Client: The target is ribonuclease VapC from Actinomycetes: MNDPVDAGAIVLDTNVVSEPLRPAPNEHVLAHLREASSRTFITTVTLAELFLGANQLDRGRRRQSLLENIAAVRDVYAQRTLTFTAAAAEHYGQSVAALKRAGVAMSVADAFIAAICVTSDAALWTRNSKDFVHYPGLTVMDPWSEG

The starting minibinder is: DDDDDDDEEEEAEHKALAKEAEEWLKESGVSPEQIEEFERLKKKYGYVNAFLAAQYIMYKKKNQ

Predicted structure:
């Protein structure tokens, strides 16, 4: 009934969204990003991580360039940036409590991203799929490994 | 001198990626107006962000 092939939002984690900004990006990742170009999203948590990382660098040309590149990502994704909603918060609370009972640790930032993805019906593309595989209901893909 | 060589290599790689992004758009059949928008974005954000600009154009093409 649904069109199964091209539906579905894809949330790009920090490393994936940053890959095209590198001087010699991975060609498999670029091919995946081209194919998915109409359905990619980021999160406000991802933006927070990017801006934090850049602002932790020493003052200089590299820091300023990185801040400008991150601002470009923010601007381009302004209508495709998912937020940590009340629904995500409820899903986070239930899921992380279950993970803790099972002895599974997950950083708060990663769990926020996962909850956003699940409550938005989005898959997550990340280089660190092992950090996400235990989160309930999350579809995870590593675009460096696939293809 | 080694630092200068590394900077030149990185610049050349970024420019090559920007050219690939432009070719991707042309092969995708975007309109002349969309090519103009891509060029404005590339000028605004720099050629390092050319792929990002191309992604935006492709998103708008599909969803408008």
């Amino acid at each position: 009934m649904n069109d199964p092939v091209d539906a579905g939002a894809i949330v790009l984690d920090t490393n994936v969204v940053s890959e095209p900004l590198r001087p010699a990006p991975n060609e498999h990742v670029l091919a995946h990003l081209r194919e998915a170009s109409s359905r990619t999203f980021i999160t406000t948590v991802t933006l927070a991580e990017l801006f934090l990382g850049a602002n932790q660098l020493d003052r200089g040309r590299r820091r300023q360039s990185l801040l400008e590149n991150i601002a470009a990502v923010r601007d381009v994704y302004a209508q495709r940036t998912l937020t940590f909603t009340a629904a995500a918060a409820e899903h986070y609370g239930q899921s992380v409590a279950a993970l803790k009972r099972a002895g599974v640790a997950m950083s708060v930032a990663d769990a926020f991203i996962a909850a956003i993805c699940v409550t938005s019906d989005a898959a997550l593309w990340t280089r660190n799929s092992k950090d996400f595989v235990h989160y309930p209901g999350l579809t995870v893909m590593d675009p460096w490994s696939e293809g | 001198d080694d630092d200068d060589d590394d900077d030149e290599e990185e610049e050349a790689e970024h420019k090559a990626l920007a050219k690939e992004a432009e070719e991707w758009l042309k092969e995708s059949g975007v309109s002349p107006e969309q090519i103009e928008e891509f060029e404005r974005l590339k000028k605004k954000y720099g050629y390092v962000n050319a792929f990002l600009a191309a992604q935006y154009i492709m998103y708008k093409k599909k969803n408008q």

Consultant: All structures and binding outcomes here are computed predictions, not assay measurements.

Client: What do Glu10Asp, Glu13Met, Leu17Ile and Met58Leu do to the binder?

Consultant: Computed binding goes down sharply. Originally, Glu10 and Glu13 in helix 1 rest against target Pro23, and Leu17 against target Pro25, while Met58 only grazes the target. The variant has no reliable placement, so contacts cannot tell us which substitution hurts.

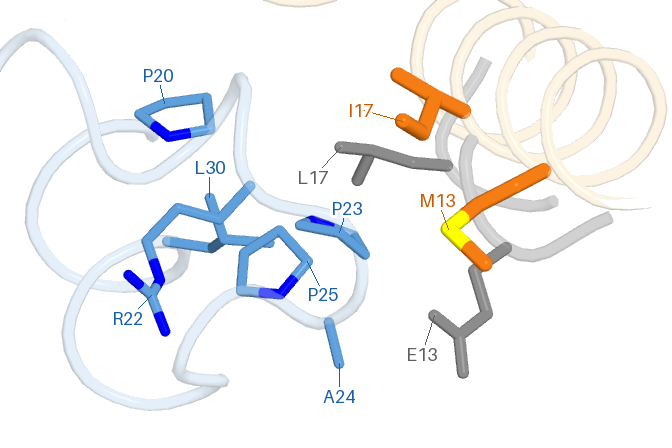
Leu17Ile and Glu13Met near target Pro23 and Pro25, with old side chains gray, new ones orange and target residues blue. The close-ups each come from a single predicted structure, whose polar contacts are dashed; some don't hold up in repeat predictions, and the text doesn't count them.

Client: What about Glu10Gln, Tyr45Arg, Asn49Asp and Gln55Asn?

Consultant: Again computed binding falls far below the start, and the binder's position is uncertain. Tyr45 in helix 2 and Asn49 in helix 3 originally hydrogen-bond to target Asp75 and Asn69, respectively. Disturbing those links may contribute.

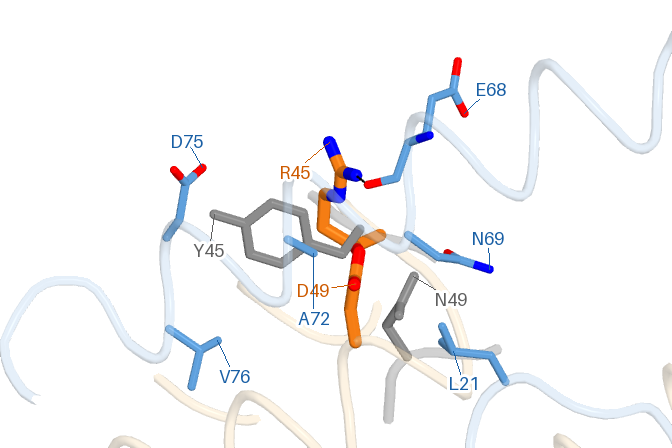
Tyr45Arg and Asn49Asp beside target Asn69, Ala72 and Asp75.

Client: And Glu10Arg, Tyr45Thr, Asn49Glu and Leu52Val?

Consultant: They bring a large drop in computed binding, with no dependable complex. The binder's Leu52 covers a hydrophobic patch of target Ala72, Val73, Val76 and Tyr77. Valine has less reach and glutamate puts a charge nearby, either of which could suit that patch poorly.

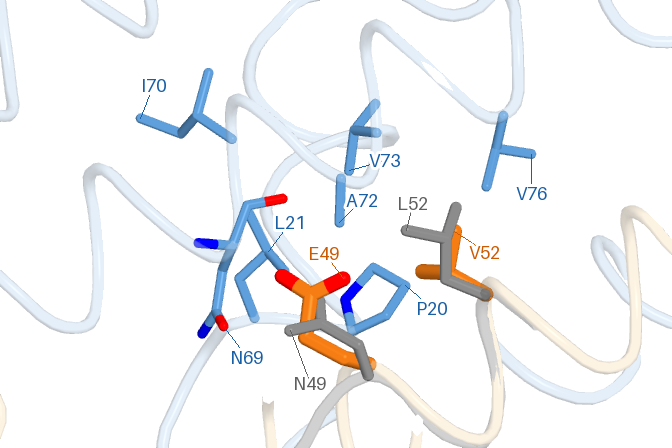
Leu52Val and Asn49Glu with target Ala72, Val73 and Val76.

Client: How do Glu10Tyr, Glu20Pro, Trp24Met and Phe51Arg fare?

Consultant: Computed binding goes down steeply, and no clear binding mode emerges. The binder's Phe51 normally nestles among target Pro20, Leu30, Leu33 and Arg34. Arginine would bring charge into a largely nonpolar site beside another arginine, while proline may distort helix 1.

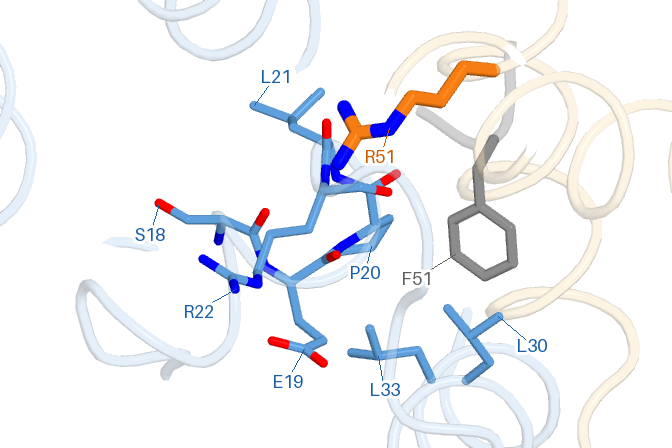
Phe51Arg, overlaid on the starting pose, near target Pro20, Leu30 and Leu33.

Client: What happens with Asp1Asn, His14Tyr, Leu52His and Tyr59Trp?

Consultant: Computed binding goes up, making this variant the current lead. Where His14 leaned only on target Pro23, Tyr14 lies along Leu21, Arg22 and Pro23 and hydrogen-bonds to the Leu21 backbone. His52 shifts toward target Val17, Pro20 and Leu21, keeps touching Tyr77, and hydrogen-bonds to the Val17 backbone, which leucine's side chain cannot do.

The broader ring of Trp59 adds target Gln79 to its contacts with Ser38 and Arg80. Asn1 makes no lasting contact, and Asn49 loses its hydrogen bond to target Asn69 while gaining contact with Ala72. The new backbone bonds plausibly help, but no substitution can be credited alone.

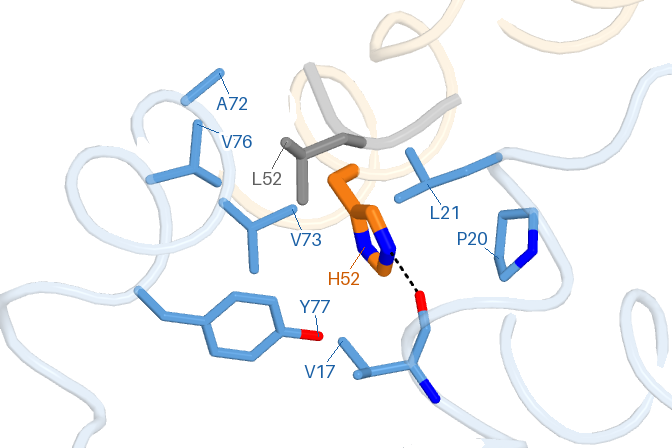
Leu52His among target Val17, Pro20, Leu21 and Tyr77.

Client: From that lead, what do Leu17Asn and Asn49Tyr give?

Consultant: Lower computed binding. Asn17 gains a hydrogen bond to the backbone of target Pro23 but gives up leucine's packing against Pro23 and Pro25. Tyr49, despite its size, still rests only on target Ala72. The lost nonpolar contact may outweigh the new bond.

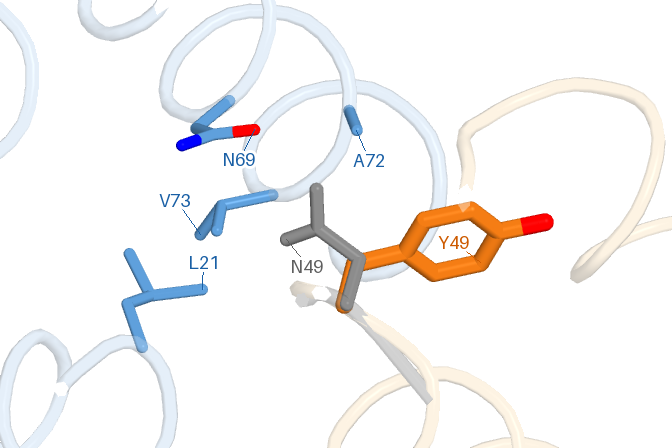
Asn49Tyr beside target Leu21, Asn69, Ala72 and Val73.

Client: How about Tyr14Trp, Tyr45Asn, Ala53Trp and Asn63Ser?

Consultant: Computed binding plunges, leaving no trustworthy pose. The replaced Tyr14, Tyr45 and Asn63 all supply hydrogen bonds to the target in the current lead. Ala53 just brushes target Val76, so tryptophan there might also crowd the interface.

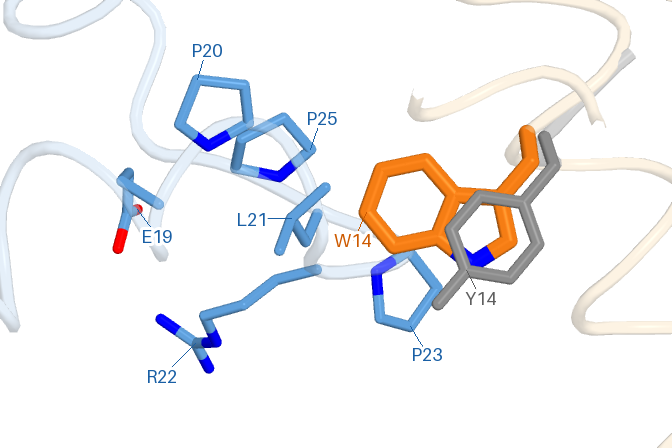
Tyr14Trp, superimposed on the lead's pose, by target Leu21, Arg22 and Pro23.

Client: And Tyr14Ala with Phe51His?

Consultant: Computed binding goes down. Alanine loses the tyrosine's hold on target Leu21 through Pro23. His51 keeps target Pro20, Leu30 and Leu33 but loses Arg34. New hydrogen bonds elsewhere, to target Ala24 and Asn69, apparently do not make up for the lost aromatic surface.

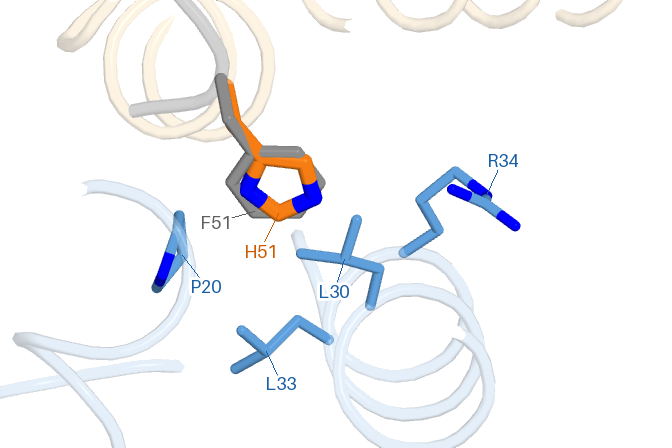
Phe51His among target Pro20, Leu30, Leu33 and Arg34.

Client: What about Tyr14Phe with Lys62Asp?

Consultant: Computed binding is about unchanged, and the current lead stays. Phe14 covers the same target residues without the backbone hydrogen bond, suggesting that the ring matters more than the hydroxyl. However, Asp62 adds a hydrogen bond to target Ser38, and binder Glu20 gains a salt bridge to target Arg34, so compensation is possible.

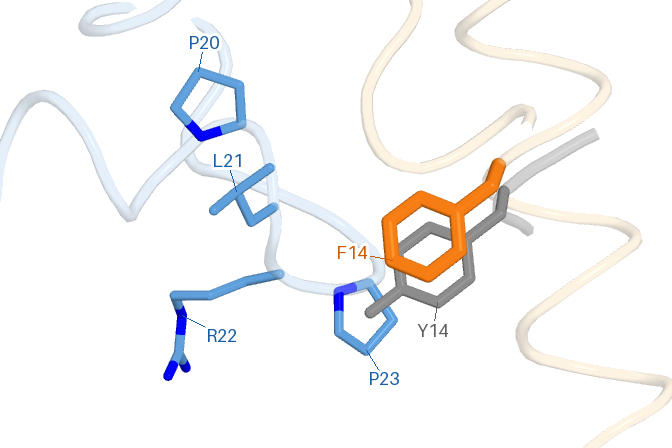
Tyr14Phe alongside target Leu21, Arg22 and Pro23.

Client: What comes of Glu10Lys, Glu13Leu, Leu17Met and Phe51Tyr?

Consultant: A steep fall in computed binding. Lys10 and Leu13 still touch target Pro23, and Met17 meets target Pro20 and Pro25. Tyr51 keeps its packing and even hydrogen-bonds to the target backbone at Leu30 and Arg34. Repulsion between Lys10 and target Arg62, or the cost of burying a hydroxyl, could contribute, but the contacts do not readily explain so large a loss.

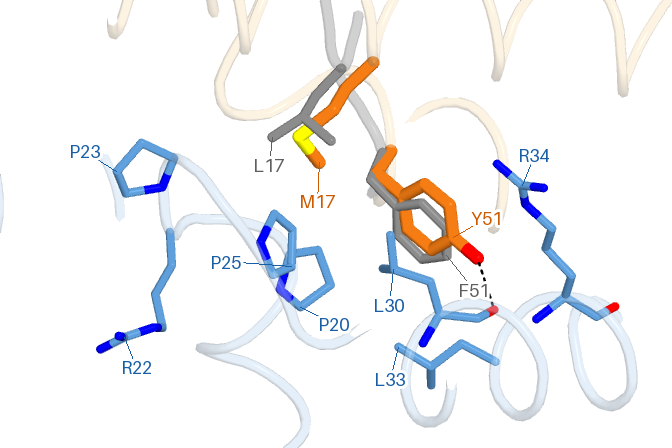
Phe51Tyr and Leu17Met with target Pro20, Pro25, Leu30 and Arg34.

Client: And Glu10Ile with Leu17His?

Consultant: Computed binding holds roughly level, so neither is kept. Ile10 touches target Pro23 as glutamate did, while His17 retains target Pro25 but loses Pro23. These prolines seem to accept varied partners.

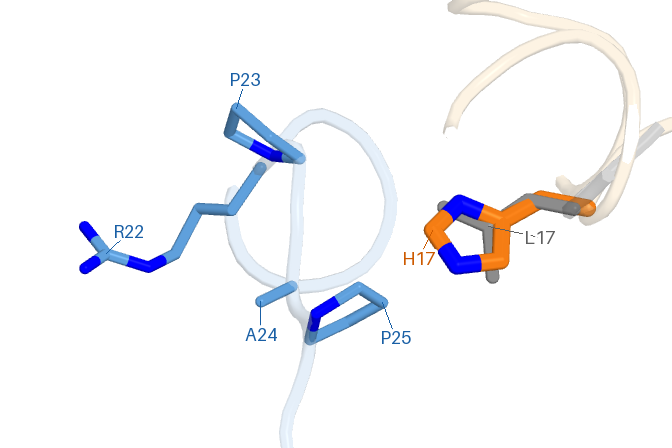
Leu17His near target Pro23 and Pro25.

Client: What do Asn49Leu and Gln55Leu do?

Consultant: Computed binding rises, and both join the current lead. Asn49 rested only on target Ala72, whereas Leu49 also reaches Leu21, Asn69 and Val73, plausibly a better match for this mostly hydrophobic surface. Leu55 stays against target Ser37 but gives up glutamine's hydrogen bonds to target Thr40, Tyr77 and the Leu33 backbone. Those bonds appear dispensable in this pairing, though the substitutions' separate effects are unknown.

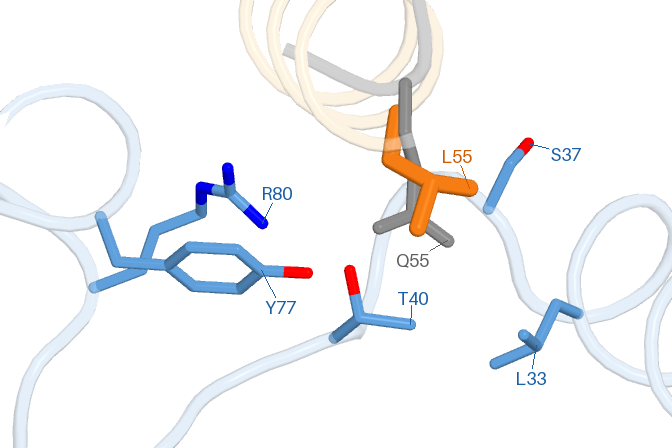
Gln55Leu with target Leu33, Ser37, Thr40 and Tyr77.

Client: What about Asp2Ser and Asp5Gly?

Consultant: Computed binding hardly moves, and they are not carried forward. Both sit near the binder's N-terminus, with no persistent target contact before or after.

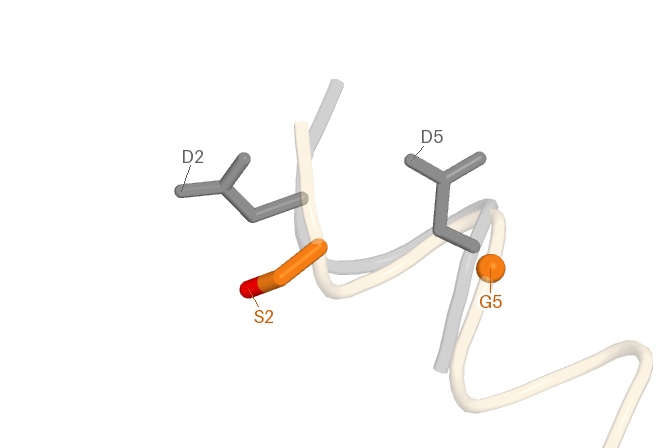
Asp2Ser and Asp5Gly, with no target residue near enough to draw.

Client: And Asp4Glu, Glu10Met, Tyr56Pro and Met58Thr?

Consultant: Computed binding goes far down, and the variant cannot be placed with confidence. In the current lead, Tyr56 lies against target Val76 and Met58 against target Ser37. Proline removes an aromatic ring and may kink helix 3, which carries much of the interface.

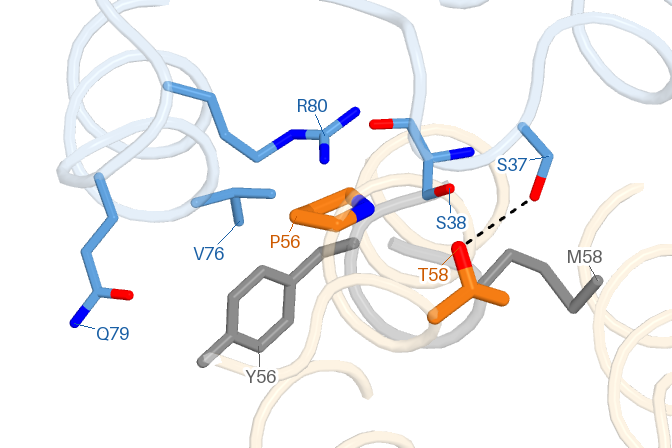
Tyr56Pro and Met58Thr near target Ser37 and Val76.

Client: How do Tyr14Gly, Ala53Glu, Trp59Met and Gln64Lys turn out?

Consultant: They cut computed binding heavily, with no credible arrangement to inspect. The binder loses the rings that cover target Leu21 through Pro23 and target Ser38, Gln79 and Arg80. Glycine may also loosen helix 1, and Glu53 would put a charge near target Val76.

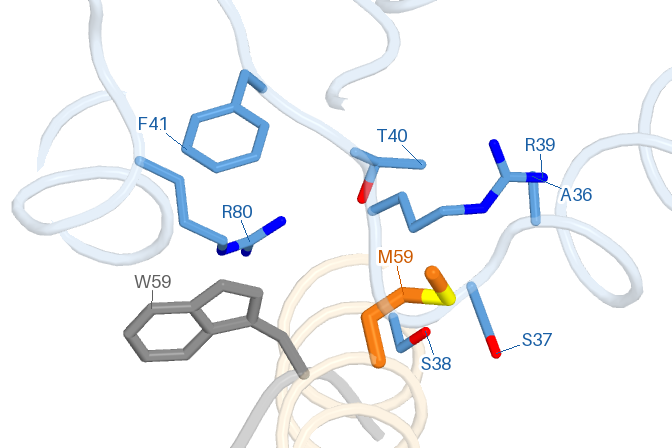
Trp59Met, overlaid on the lead's pose, beside target Ser38 and Arg80.

Client: What happens with Leu49Phe and His52Asn?

Consultant: Computed binding drops a long way. Phe49 keeps target Ala72 and Val73 and adds Val76, but leaves Leu21 and Asn69. Asn52 touches only target Pro20, losing histidine's hydrogen bonds to the Val17 backbone and Tyr77. The smaller side chain probably underfills that site. The salt bridge from binder Asp7 to target Arg61 also disappears.

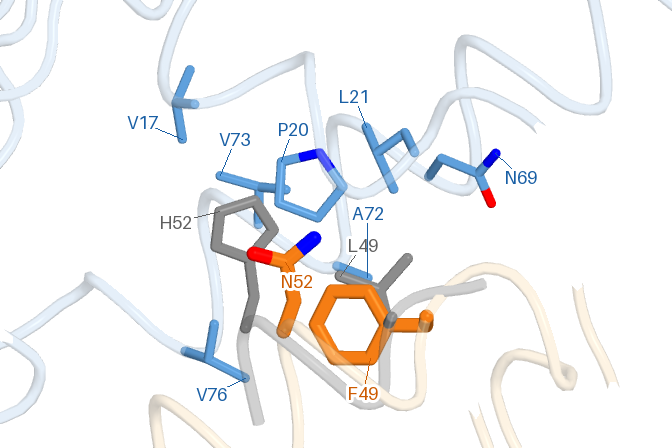
His52Asn and Leu49Phe among target Val17, Pro20, Ala72 and Val73.

Client: And Glu20Gln, Val48Pro, Phe51Trp and His52Trp?

Consultant: Computed binding goes down greatly. Gln20 removes a like-charge pairing with target Glu27, and Trp52 keeps the bond to target Val17 and reaches Leu12, though it loses the Tyr77 hydrogen bond. Pro48 only skims target Leu21 and Asn69, where valine sat snugly, and Trp51 loses target Pro20 and Leu33. Bulkier rings and a proline together may unseat helix 3.

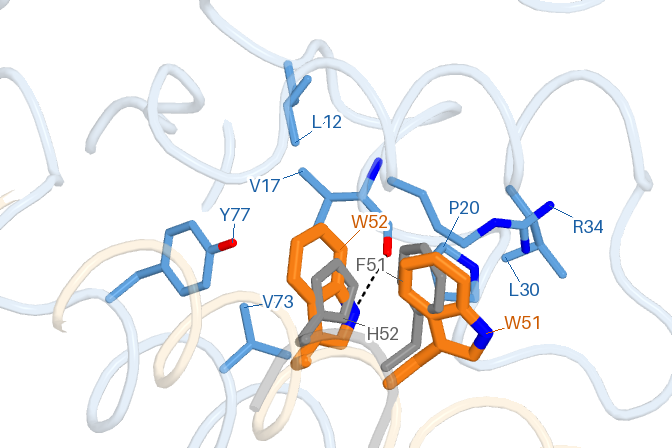
His52Trp and Phe51Trp with target Leu12, Val17, Leu30 and Tyr77.

Client: Which design comes out best overall?

Consultant: The one carrying Asp1Asn, His14Tyr, Asn49Leu, Leu52His, Gln55Leu and Tyr59Trp. Its computed binding is far above the start, and its interface is confidently predicted. Its sequence is: NDDDDDDEEEEAEYKALAKEAEEWLKESGVSPEQIEEFERLKKKYGYVLAFHAALYIMWKKKNQ

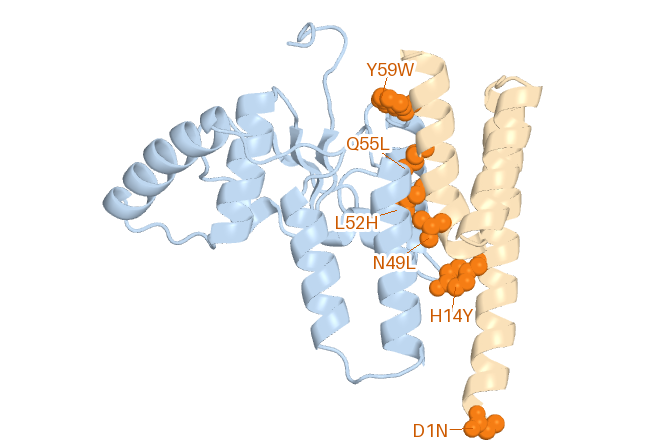
The final complex, with the target pale blue, the binder pale orange and side chains that differ from the start as orange spheres.

Client: So what does this target want from a binder?

Consultant: The predictions favor a largely hydrophobic helix 3, with Val48 and Leu49 against target Leu21 and its surroundings, and Phe51 among target Pro20, Leu30, Leu33 and Arg34. Beside them, His52 combines packing with hydrogen bonds to target Val17 and Tyr77, and Leu55 meets target Ser37.

Around that center they favor aromatic rings: tyrosine or phenylalanine at binder position 14 along target Leu21 through Pro23, Tyr45 at target Asp75, and Trp59 across target Ser38, Gln79 and Arg80. The binder's N-terminus and positions 10 and 17 tolerate some change.

They argue against prolines in the helices, charges at binder positions 49, 51 and 53, stripping away the flanking rings, and resizing Phe51 or His52. Because every variant combines substitutions, these preferences for individual positions remain inferences.